Interviewer: The target is an acyl carrier protein from Streptomyces: MTEQLSRLVAGFVPDAAGPIAPDRTLLEHGIDSINLMNLRFEITERFGRTLPLQLLSESTVPALAAHLSADRAHDRA

The starting antibody Fv, numbered sequentially along each chain, is: VH: EVQLQESGPSLVKPSQTLSLTCSVTGDSITSSDWSWIRKFPGNKLEYMGYIDYSGGTNYHPSLKSRISITRDTSKNQHYLQLSSVTTEDTATYYCANLTQFYWGEGTLVTVSA VL: DIVLTQSPATLSVTPGDSVSLSCRASQSVQSVLHWYQQKSHESPRLLIKYASTLASGIPSRFSGSGSGTDFTLSINSVETEDFGMYFCQQMFSTPLTFGGGTKLEIK

Predicted complex (target, then binder):
């Protein structure tokens, strides 16, 4: 999951930021607010979860993997 | 429901500053990004800029020297200022949330002597 | 800037025809391409978001496809209410850009 998320996130941050570093947040990777919302849409489509924007921007990729892997109220495809 | 309403003068003289207000109801402007778009005669749409949830701005490079987008979070409003207008700035101006797909009704602003 | 080129500029059809409208981007926008309808004196109305997701309340005769640089809006069996302007919009890279539009008109 973490590698899958890294690949997804890489499509929404500036190329100049280089490879996704596991210890940097999406905000620290330079994601702008438009692509933050685009990324949230993709996460909802792939994982059935809609994350708060602030949580998304302030997370590292490993932290996102943990949020998406956490036991959830059951109901989402 | 989220609603956006543009307000301001419908006539502006050349060299003056065009000033518009977008009033937002049904959501806080600090929860999203808010844009200004204009439609010229001839049905051409132009993105002008946005103010993001934190108050940061992004402007179209062609307008950057003349545009200012600001907000008042206590009134839940954001504002467009476009300085040094000419007749080429005559357009219908929309405020919009392009990520949640909300649009205002638009307001025609005519720049004429 | 990412240039979006819509074709044809005008499409004249009879109600009941099925049509496809093209939007081509000068560089990849992945799937971050939206389709709007705008009728005279109205605000733009979202039809398709993210290339292929039908917006809420939009009839299923509308559909979208494509990714990267080539995108298509399809209208299956055009109805009289469908005539008007159609715009694509990319939201992948700033400055955000719109296509020049396709006018769908009655033949």

Designer: All structures and changes in binding here come from computation, not measurement.

Interviewer: What does light-chain Y50R do?

Designer: Computed binding stays about level. In CDR-L2, Tyr50 hydrogen-bonds to target Asn38 and lies against target Phe41. Arginine, with its polar tip and long stem, does both jobs too. The starting sequence remains the working design.

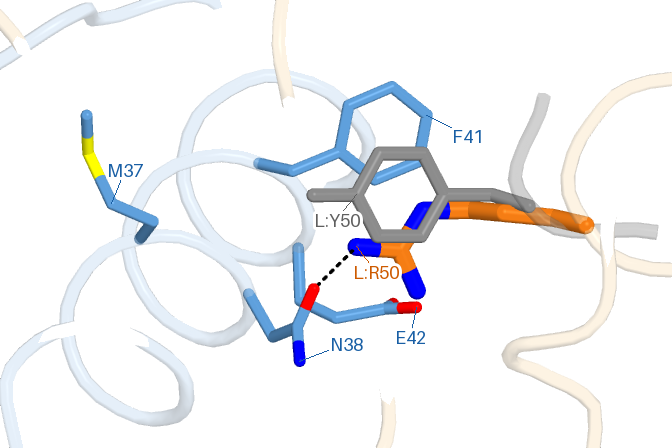
Light-chain Y50R near target Asn38 and Phe41, with the old side chain gray, the new one orange and target residues blue. In every panel, a dashed line is a polar contact in that particular model; the description keeps to bonds found in a majority of the models.

Interviewer: And light-chain L96G, in CDR-L3?

Designer: It is a poorer predicted binder. Leu96 rests against target Ile34, a hydrophobic pairing that glycine has no side chain to make. The variant cannot be placed reliably on the target, and leucine stays.

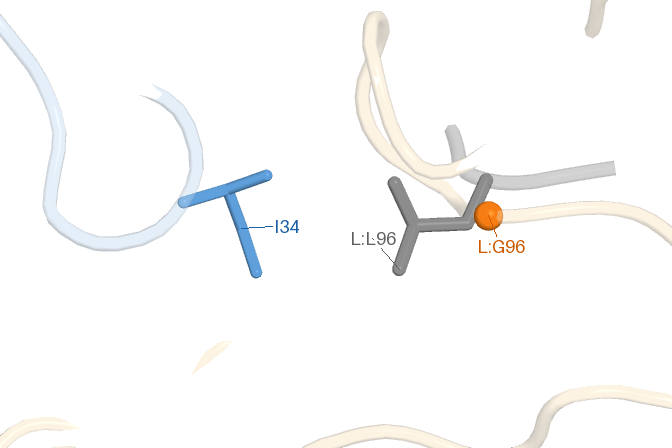
Light-chain L96G beside target Ile34.

Interviewer: How about light-chain F92E, in the same loop?

Designer: Computed binding goes down. Phe92 only grazes target Asn35 and Asn38, so its contacts explain little, and no dependable pose emerges with glutamate. A charge may be unwelcome here. The mutation is dropped.

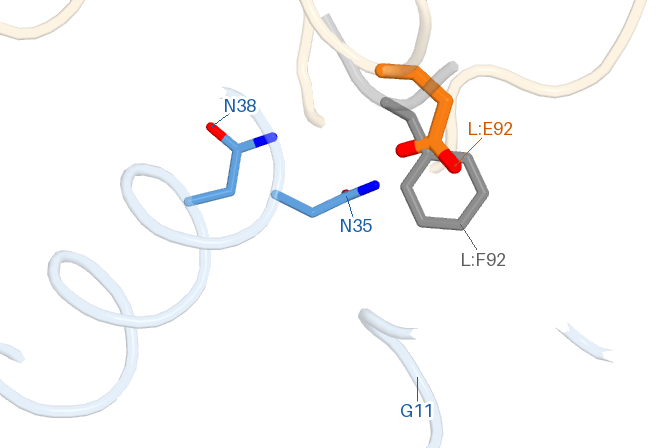
Light-chain F92E near target Gly11, Asn35 and Asn38.

Interviewer: What about light-chain Q30V+V32E, in CDR-L1?

Designer: The pair underperforms in silico and is set aside. Gln30 skims target Gly11 and Phe12, while Val32 sits against target Asn38. The variant's placement is uncertain. Glu32 might be repelled by nearby target Glu42, but either mutation could be responsible.

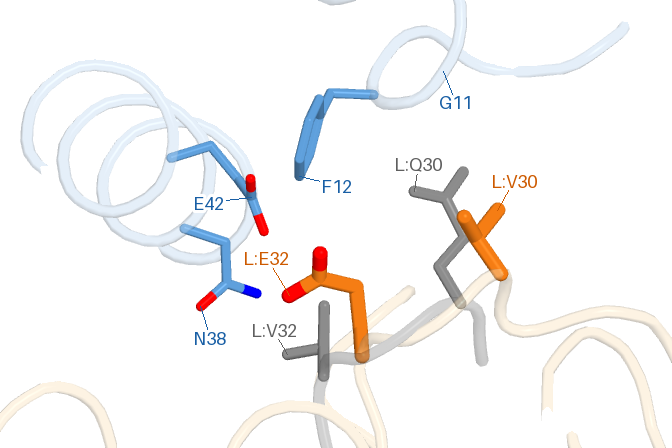
Light-chain Q30V+V32E near target Gly11, Phe12, Asn38 and Glu42.

Interviewer: What happens with heavy-chain D33I+Y50I?

Designer: This is a far better predicted binder, and it becomes the working design. In CDR-H1, Asp33 hydrogen-bonds to target Ser33; isoleucine gives that up and nestles against target Ser33, Met37 and Leu53. In CDR-H2, Ile50 keeps the tyrosine's contact with target Ile34. Heavy-chain Leu98 also takes over from Thr99 against target Met37. This largely greasy patch probably suits hydrocarbon better than a charge, though the two mutations share the credit.

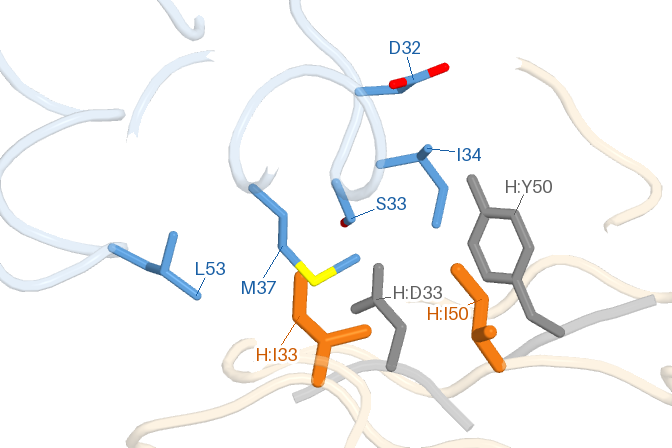
Heavy-chain D33I+Y50I with target Ser33, Ile34, Met37 and Leu53.

Interviewer: And heavy-chain D52Q + light-chain M91A?

Designer: Computed binding falls sharply, so neither is kept. Asp52, in CDR-H2, hydrogen-bonds to target Ser33. Met91, in CDR-L3, touches target Ile34 and Met37, and makes a backbone hydrogen bond to target Asn38. The variant yields no trustworthy pose, and the two effects cannot be separated.

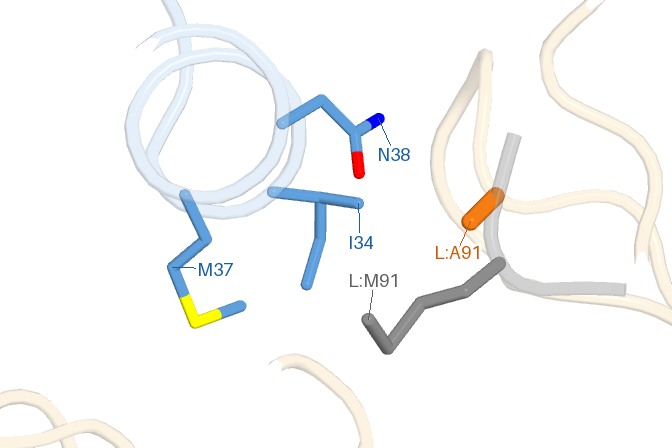
Light-chain M91A near target Ile34, Met37 and Asn38.

Interviewer: How does light-chain L96V fare?

Designer: It is expected to be a much weaker binder, and is discarded. Valine is hydrophobic but shorter than leucine, and may not reach target Ile34. That would fit the glycine result, although this variant has no reliable pose to check.

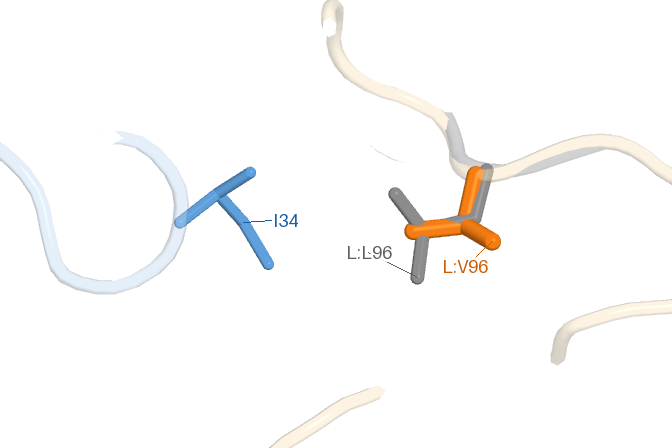
Light-chain L96V, laid onto the earlier design's pose, beside target Ile34.

Interviewer: What about heavy-chain I33Y?

Designer: It underperforms badly in silico. Ile33 fits among target Ser33, Met37 and Leu53, where a large ring may lack room. That is an inference, since the tyrosine variant finds no convincing placement. Isoleucine stays.

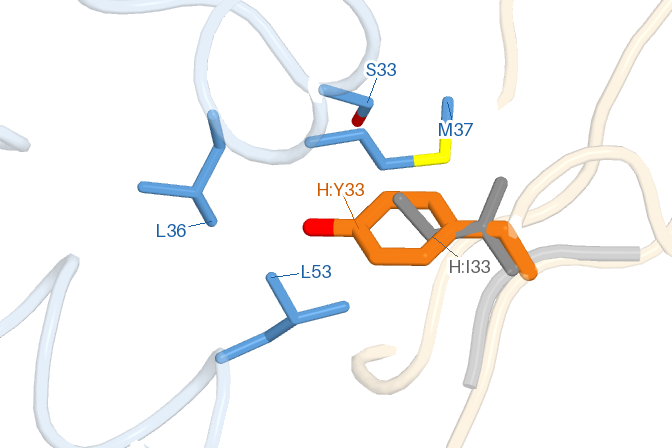
Heavy-chain I33Y among target Ser33, Leu36, Met37 and Leu53.

Interviewer: And light-chain V32F+F92W?

Designer: Computed binding goes up, making this the working design. Phe32 keeps valine's contact with target Asn38 and adds target Phe12. Trp92 settles against target Phe12 and Asn35, where phenylalanine made only glancing contacts. Light-chain Tyr50 loses its hydrogen bond and contact with target Asn38, but two rings meeting the target's Phe12 plausibly outweigh that.

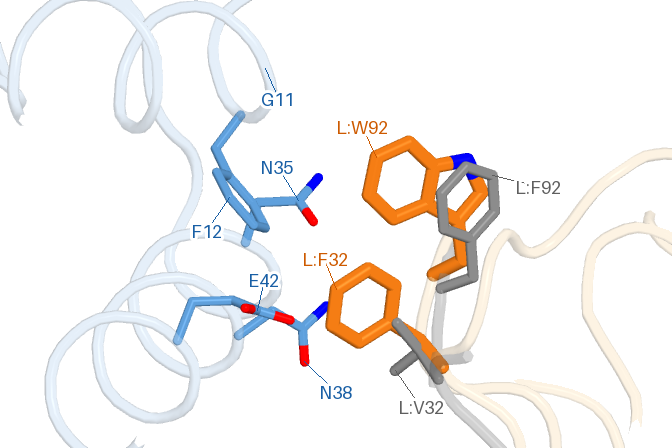
Light-chain V32F+F92W near target Phe12, Asn35 and Asn38.

Interviewer: What does heavy-chain T99D do, in CDR-H3?

Designer: It outperforms the working design in silico and replaces it. Thr99 lies against target Met37 at this stage. Aspartate keeps that contact and adds a salt bridge to target Arg40, the likely source of the gain. Elsewhere, light-chain Trp92 gains a backbone hydrogen bond to target Asn35, while heavy-chain Tyr53 loses its hydrogen bond to target Ser57.

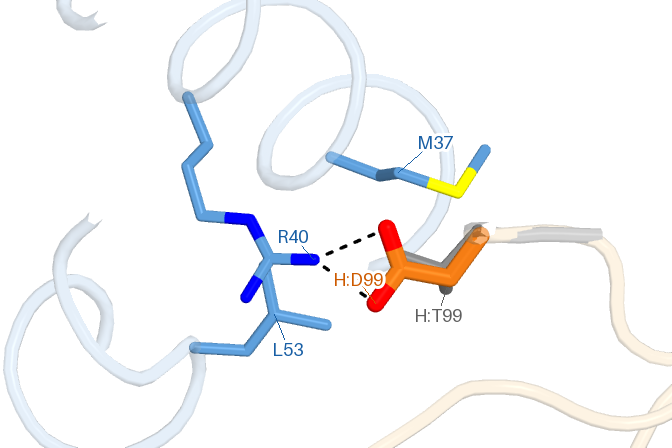
Heavy-chain T99D with target Met37, Arg40 and Leu53.

Interviewer: How about light-chain M91R?

Designer: Predicted binding hardly moves. Arginine loses methionine's contact with target Met37 but preserves the backbone hydrogen bond to target Asn38, suggesting that the backbone matters more here than that contact. Met91 is retained.

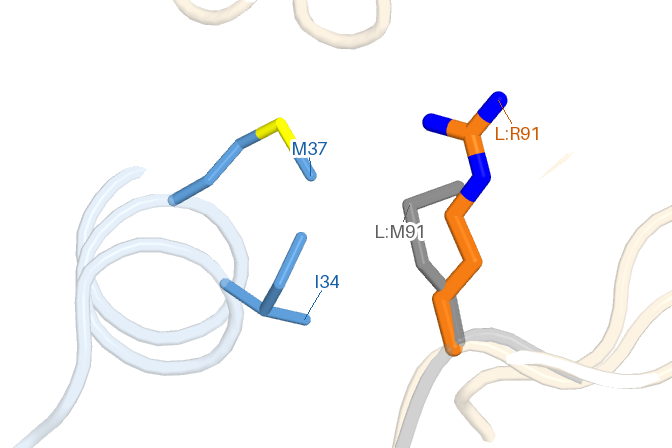
Light-chain M91R near target Ile34 and Met37.

Interviewer: And heavy-chain Y53E + light-chain F32V?

Designer: That makes a poorer predicted binder, and is not adopted. Tyr53, in CDR-H2, spreads across target Ser33, Leu36, Leu53, Gln54 and Ser57; glutamate touches only Leu53. Val32 keeps target Asn38 but lets go of Phe12. Light-chain Tyr50 regains its hydrogen bond to target Asn38, while light-chain Leu96 loses target Ile34. Removing either ring could explain the decline.

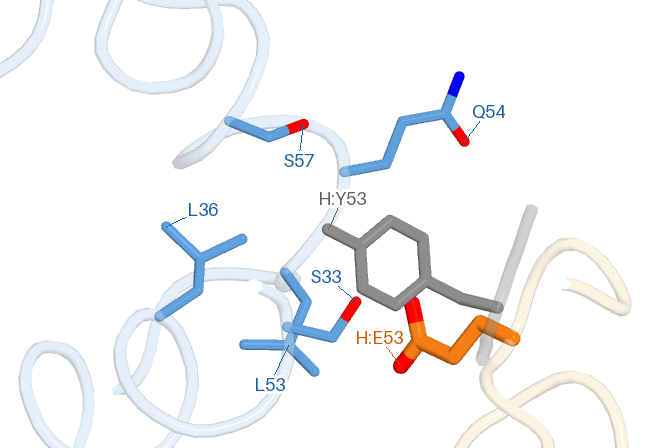
Heavy-chain Y53E with target Ser33, Leu36, Leu53, Gln54 and Ser57.

Interviewer: What comes of heavy-chain I33V + light-chain F32L?

Designer: Computed binding drops steeply. Ile33 by now touches target Ser33, Ile34, Met37 and Leu53, whereas valine reaches only Met37. Leu32 holds target Asn38 but misses Phe12. Light-chain Trp92 also loses its hold on target Asn35, though light-chain Met91 picks up target Ile34. Both replacements stay hydrophobic, so size and shape seem to matter. Neither is kept.

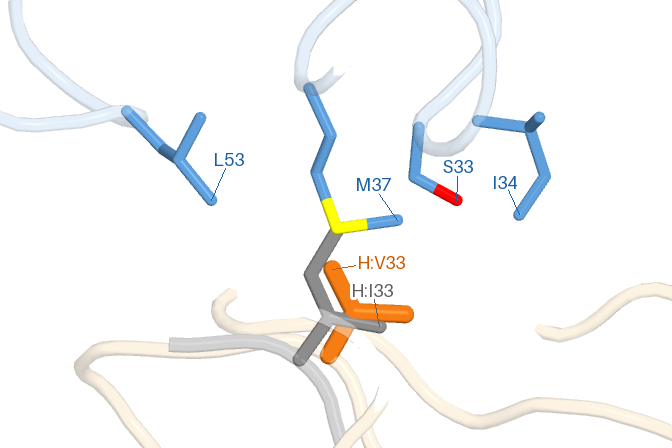
Heavy-chain I33V with target Ser33, Ile34, Met37 and Leu53.

Interviewer: What about heavy-chain D52N+L98Y?

Designer: The variant is expected to be a far weaker binder, and is left behind. Asn52 still hydrogen-bonds to target Ser33, though less snug against it. Tyr98, in CDR-H3, adds target Ile34 to leucine's contact with Met37. Heavy-chain Tyr53 regains its bond to target Ser57, and light-chain Trp92 loses its backbone bond to target Asn35. These modest shifts do not explain so large a fall; lost charge or added bulk might.

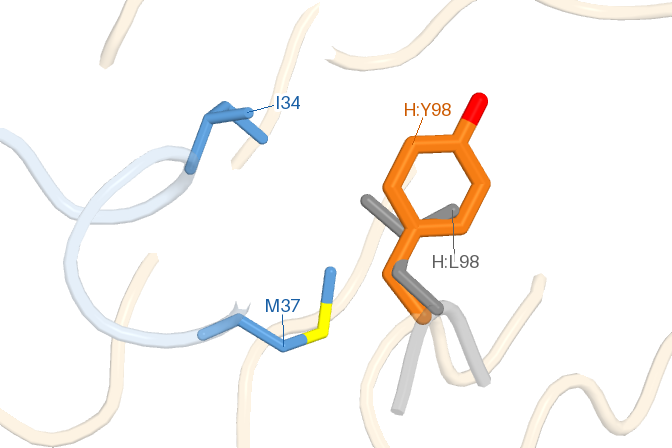
Heavy-chain L98Y beside target Ile34 and Met37.

Interviewer: And heavy-chain Y53F + light-chain L96Y?

Designer: The pair performs about the same in silico, so the working design stands. Phe53 keeps only target Leu53 and Ser57, while Tyr96 maintains leucine's contact with target Ile34. Light-chain Met91 gains target Ile34, heavy-chain Leu98 loses target Met37, and light-chain Trp92 loses its backbone bond to target Asn35. Both rings appear tolerated, though opposing effects could be cancelling.

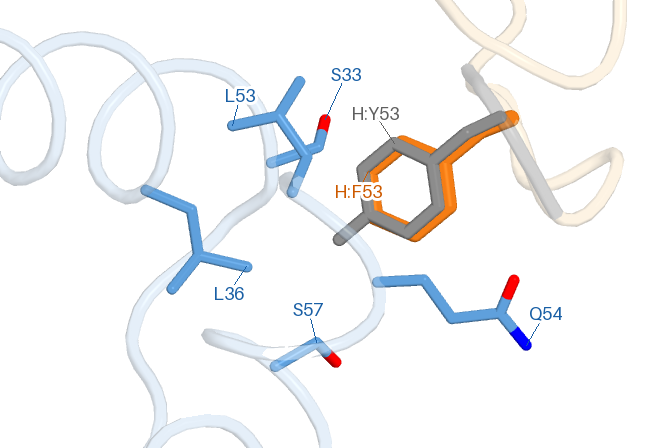
Heavy-chain Y53F with target Ser33, Leu36, Leu53, Gln54 and Ser57.

Interviewer: How does heavy-chain D99H fare?

Designer: It is a poorer predicted binder. Histidine touches and hydrogen-bonds to target Arg40, but the salt bridge and the contact with target Met37 are gone. Together with the threonine comparison, this points to the value of a negative charge. Asp99 stays.

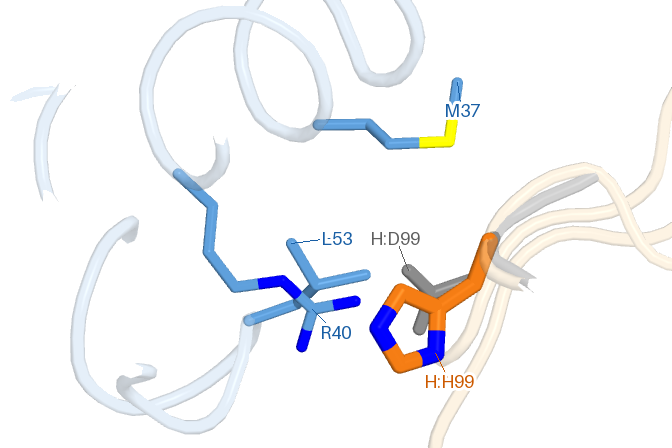
Heavy-chain D99H near target Met37, Arg40 and Leu53.

Interviewer: And heavy-chain D52L?

Designer: Computed binding goes down a long way, so aspartate remains. Leucine still touches target Ser33 but cannot hydrogen-bond to it, and heavy-chain Tyr53 regaining its bond to target Ser57 does not compensate. Since the asparagine variant keeps the Ser33 bond and also suffers, the carboxylate itself may matter, although that variant carries a second mutation.

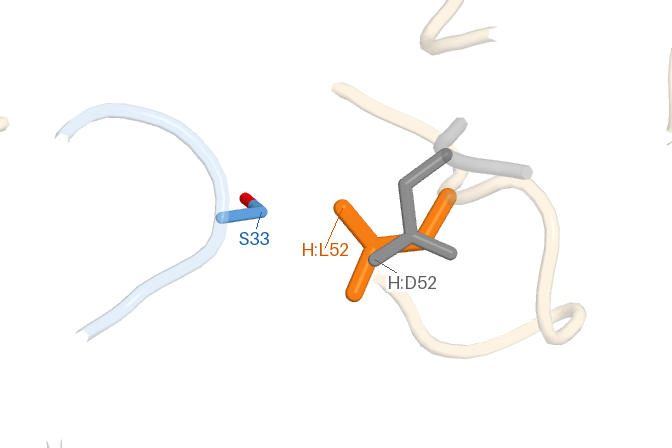
Heavy-chain D52L beside target Ser33.

Interviewer: Which design comes out best overall?

Designer: The one with heavy-chain D33I+Y50I+T99D and light-chain V32F+F92W. It is a far better predicted binder than the start, with moderate confidence in its modelled interface. Its sequence is: VH: EVQLQESGPSLVKPSQTLSLTCSVTGDSITSSIWSWIRKFPGNKLEYMGIIDYSGGTNYHPSLKSRISITRDTSKNQHYLQLSSVTTEDTATYYCANLDQFYWGEGTLVTVSA VL: DIVLTQSPATLSVTPGDSVSLSCRASQSVQSFLHWYQQKSHESPRLLIKYASTLASGIPSRFSGSGSGTDFTLSINSVETEDFGMYFCQQMWSTPLTFGGGTKLEIK

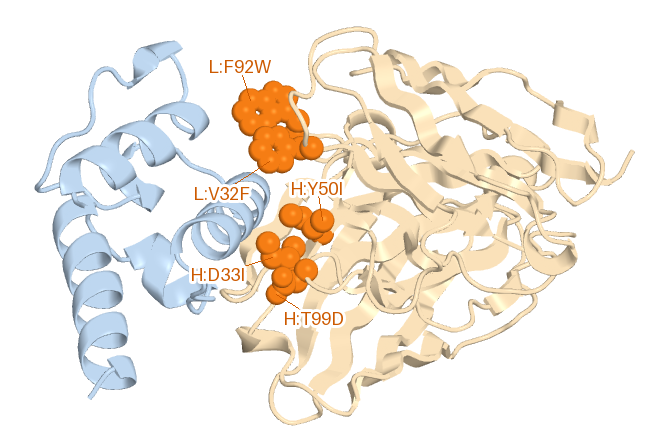
The whole final complex, with the target pale blue, the binder pale orange and side chains that differ from the start as orange spheres.

Interviewer: What does this target want from a binder?

Designer: The predictions favor well-fitted hydrophobic cover for target Ile34, Met37 and Leu53: heavy-chain Ile33, Ile50 and Leu98, with leucine or perhaps tyrosine at light-chain 96. They also favor aromatic rings, with light-chain Phe32 and Trp92 meeting target Phe12, and heavy-chain Tyr53 lying over target Leu53 and Ser57.

Acidic residues are favored where they have a suitable partner, namely heavy-chain Asp52 at target Ser33 and Asp99 at target Arg40. Light-chain 50 and 91 are more forgiving, each accepting arginine while keeping a hydrogen bond to target Asn38.

The predictions argue against small side chains at light-chain 96, tyrosine at heavy-chain 33, glutamate at light-chain 92, and giving up either of those aspartates. Paired mutations also caution, less firmly, against shrinking heavy-chain Ile33 or removing the rings at heavy-chain 53 and light-chain 32.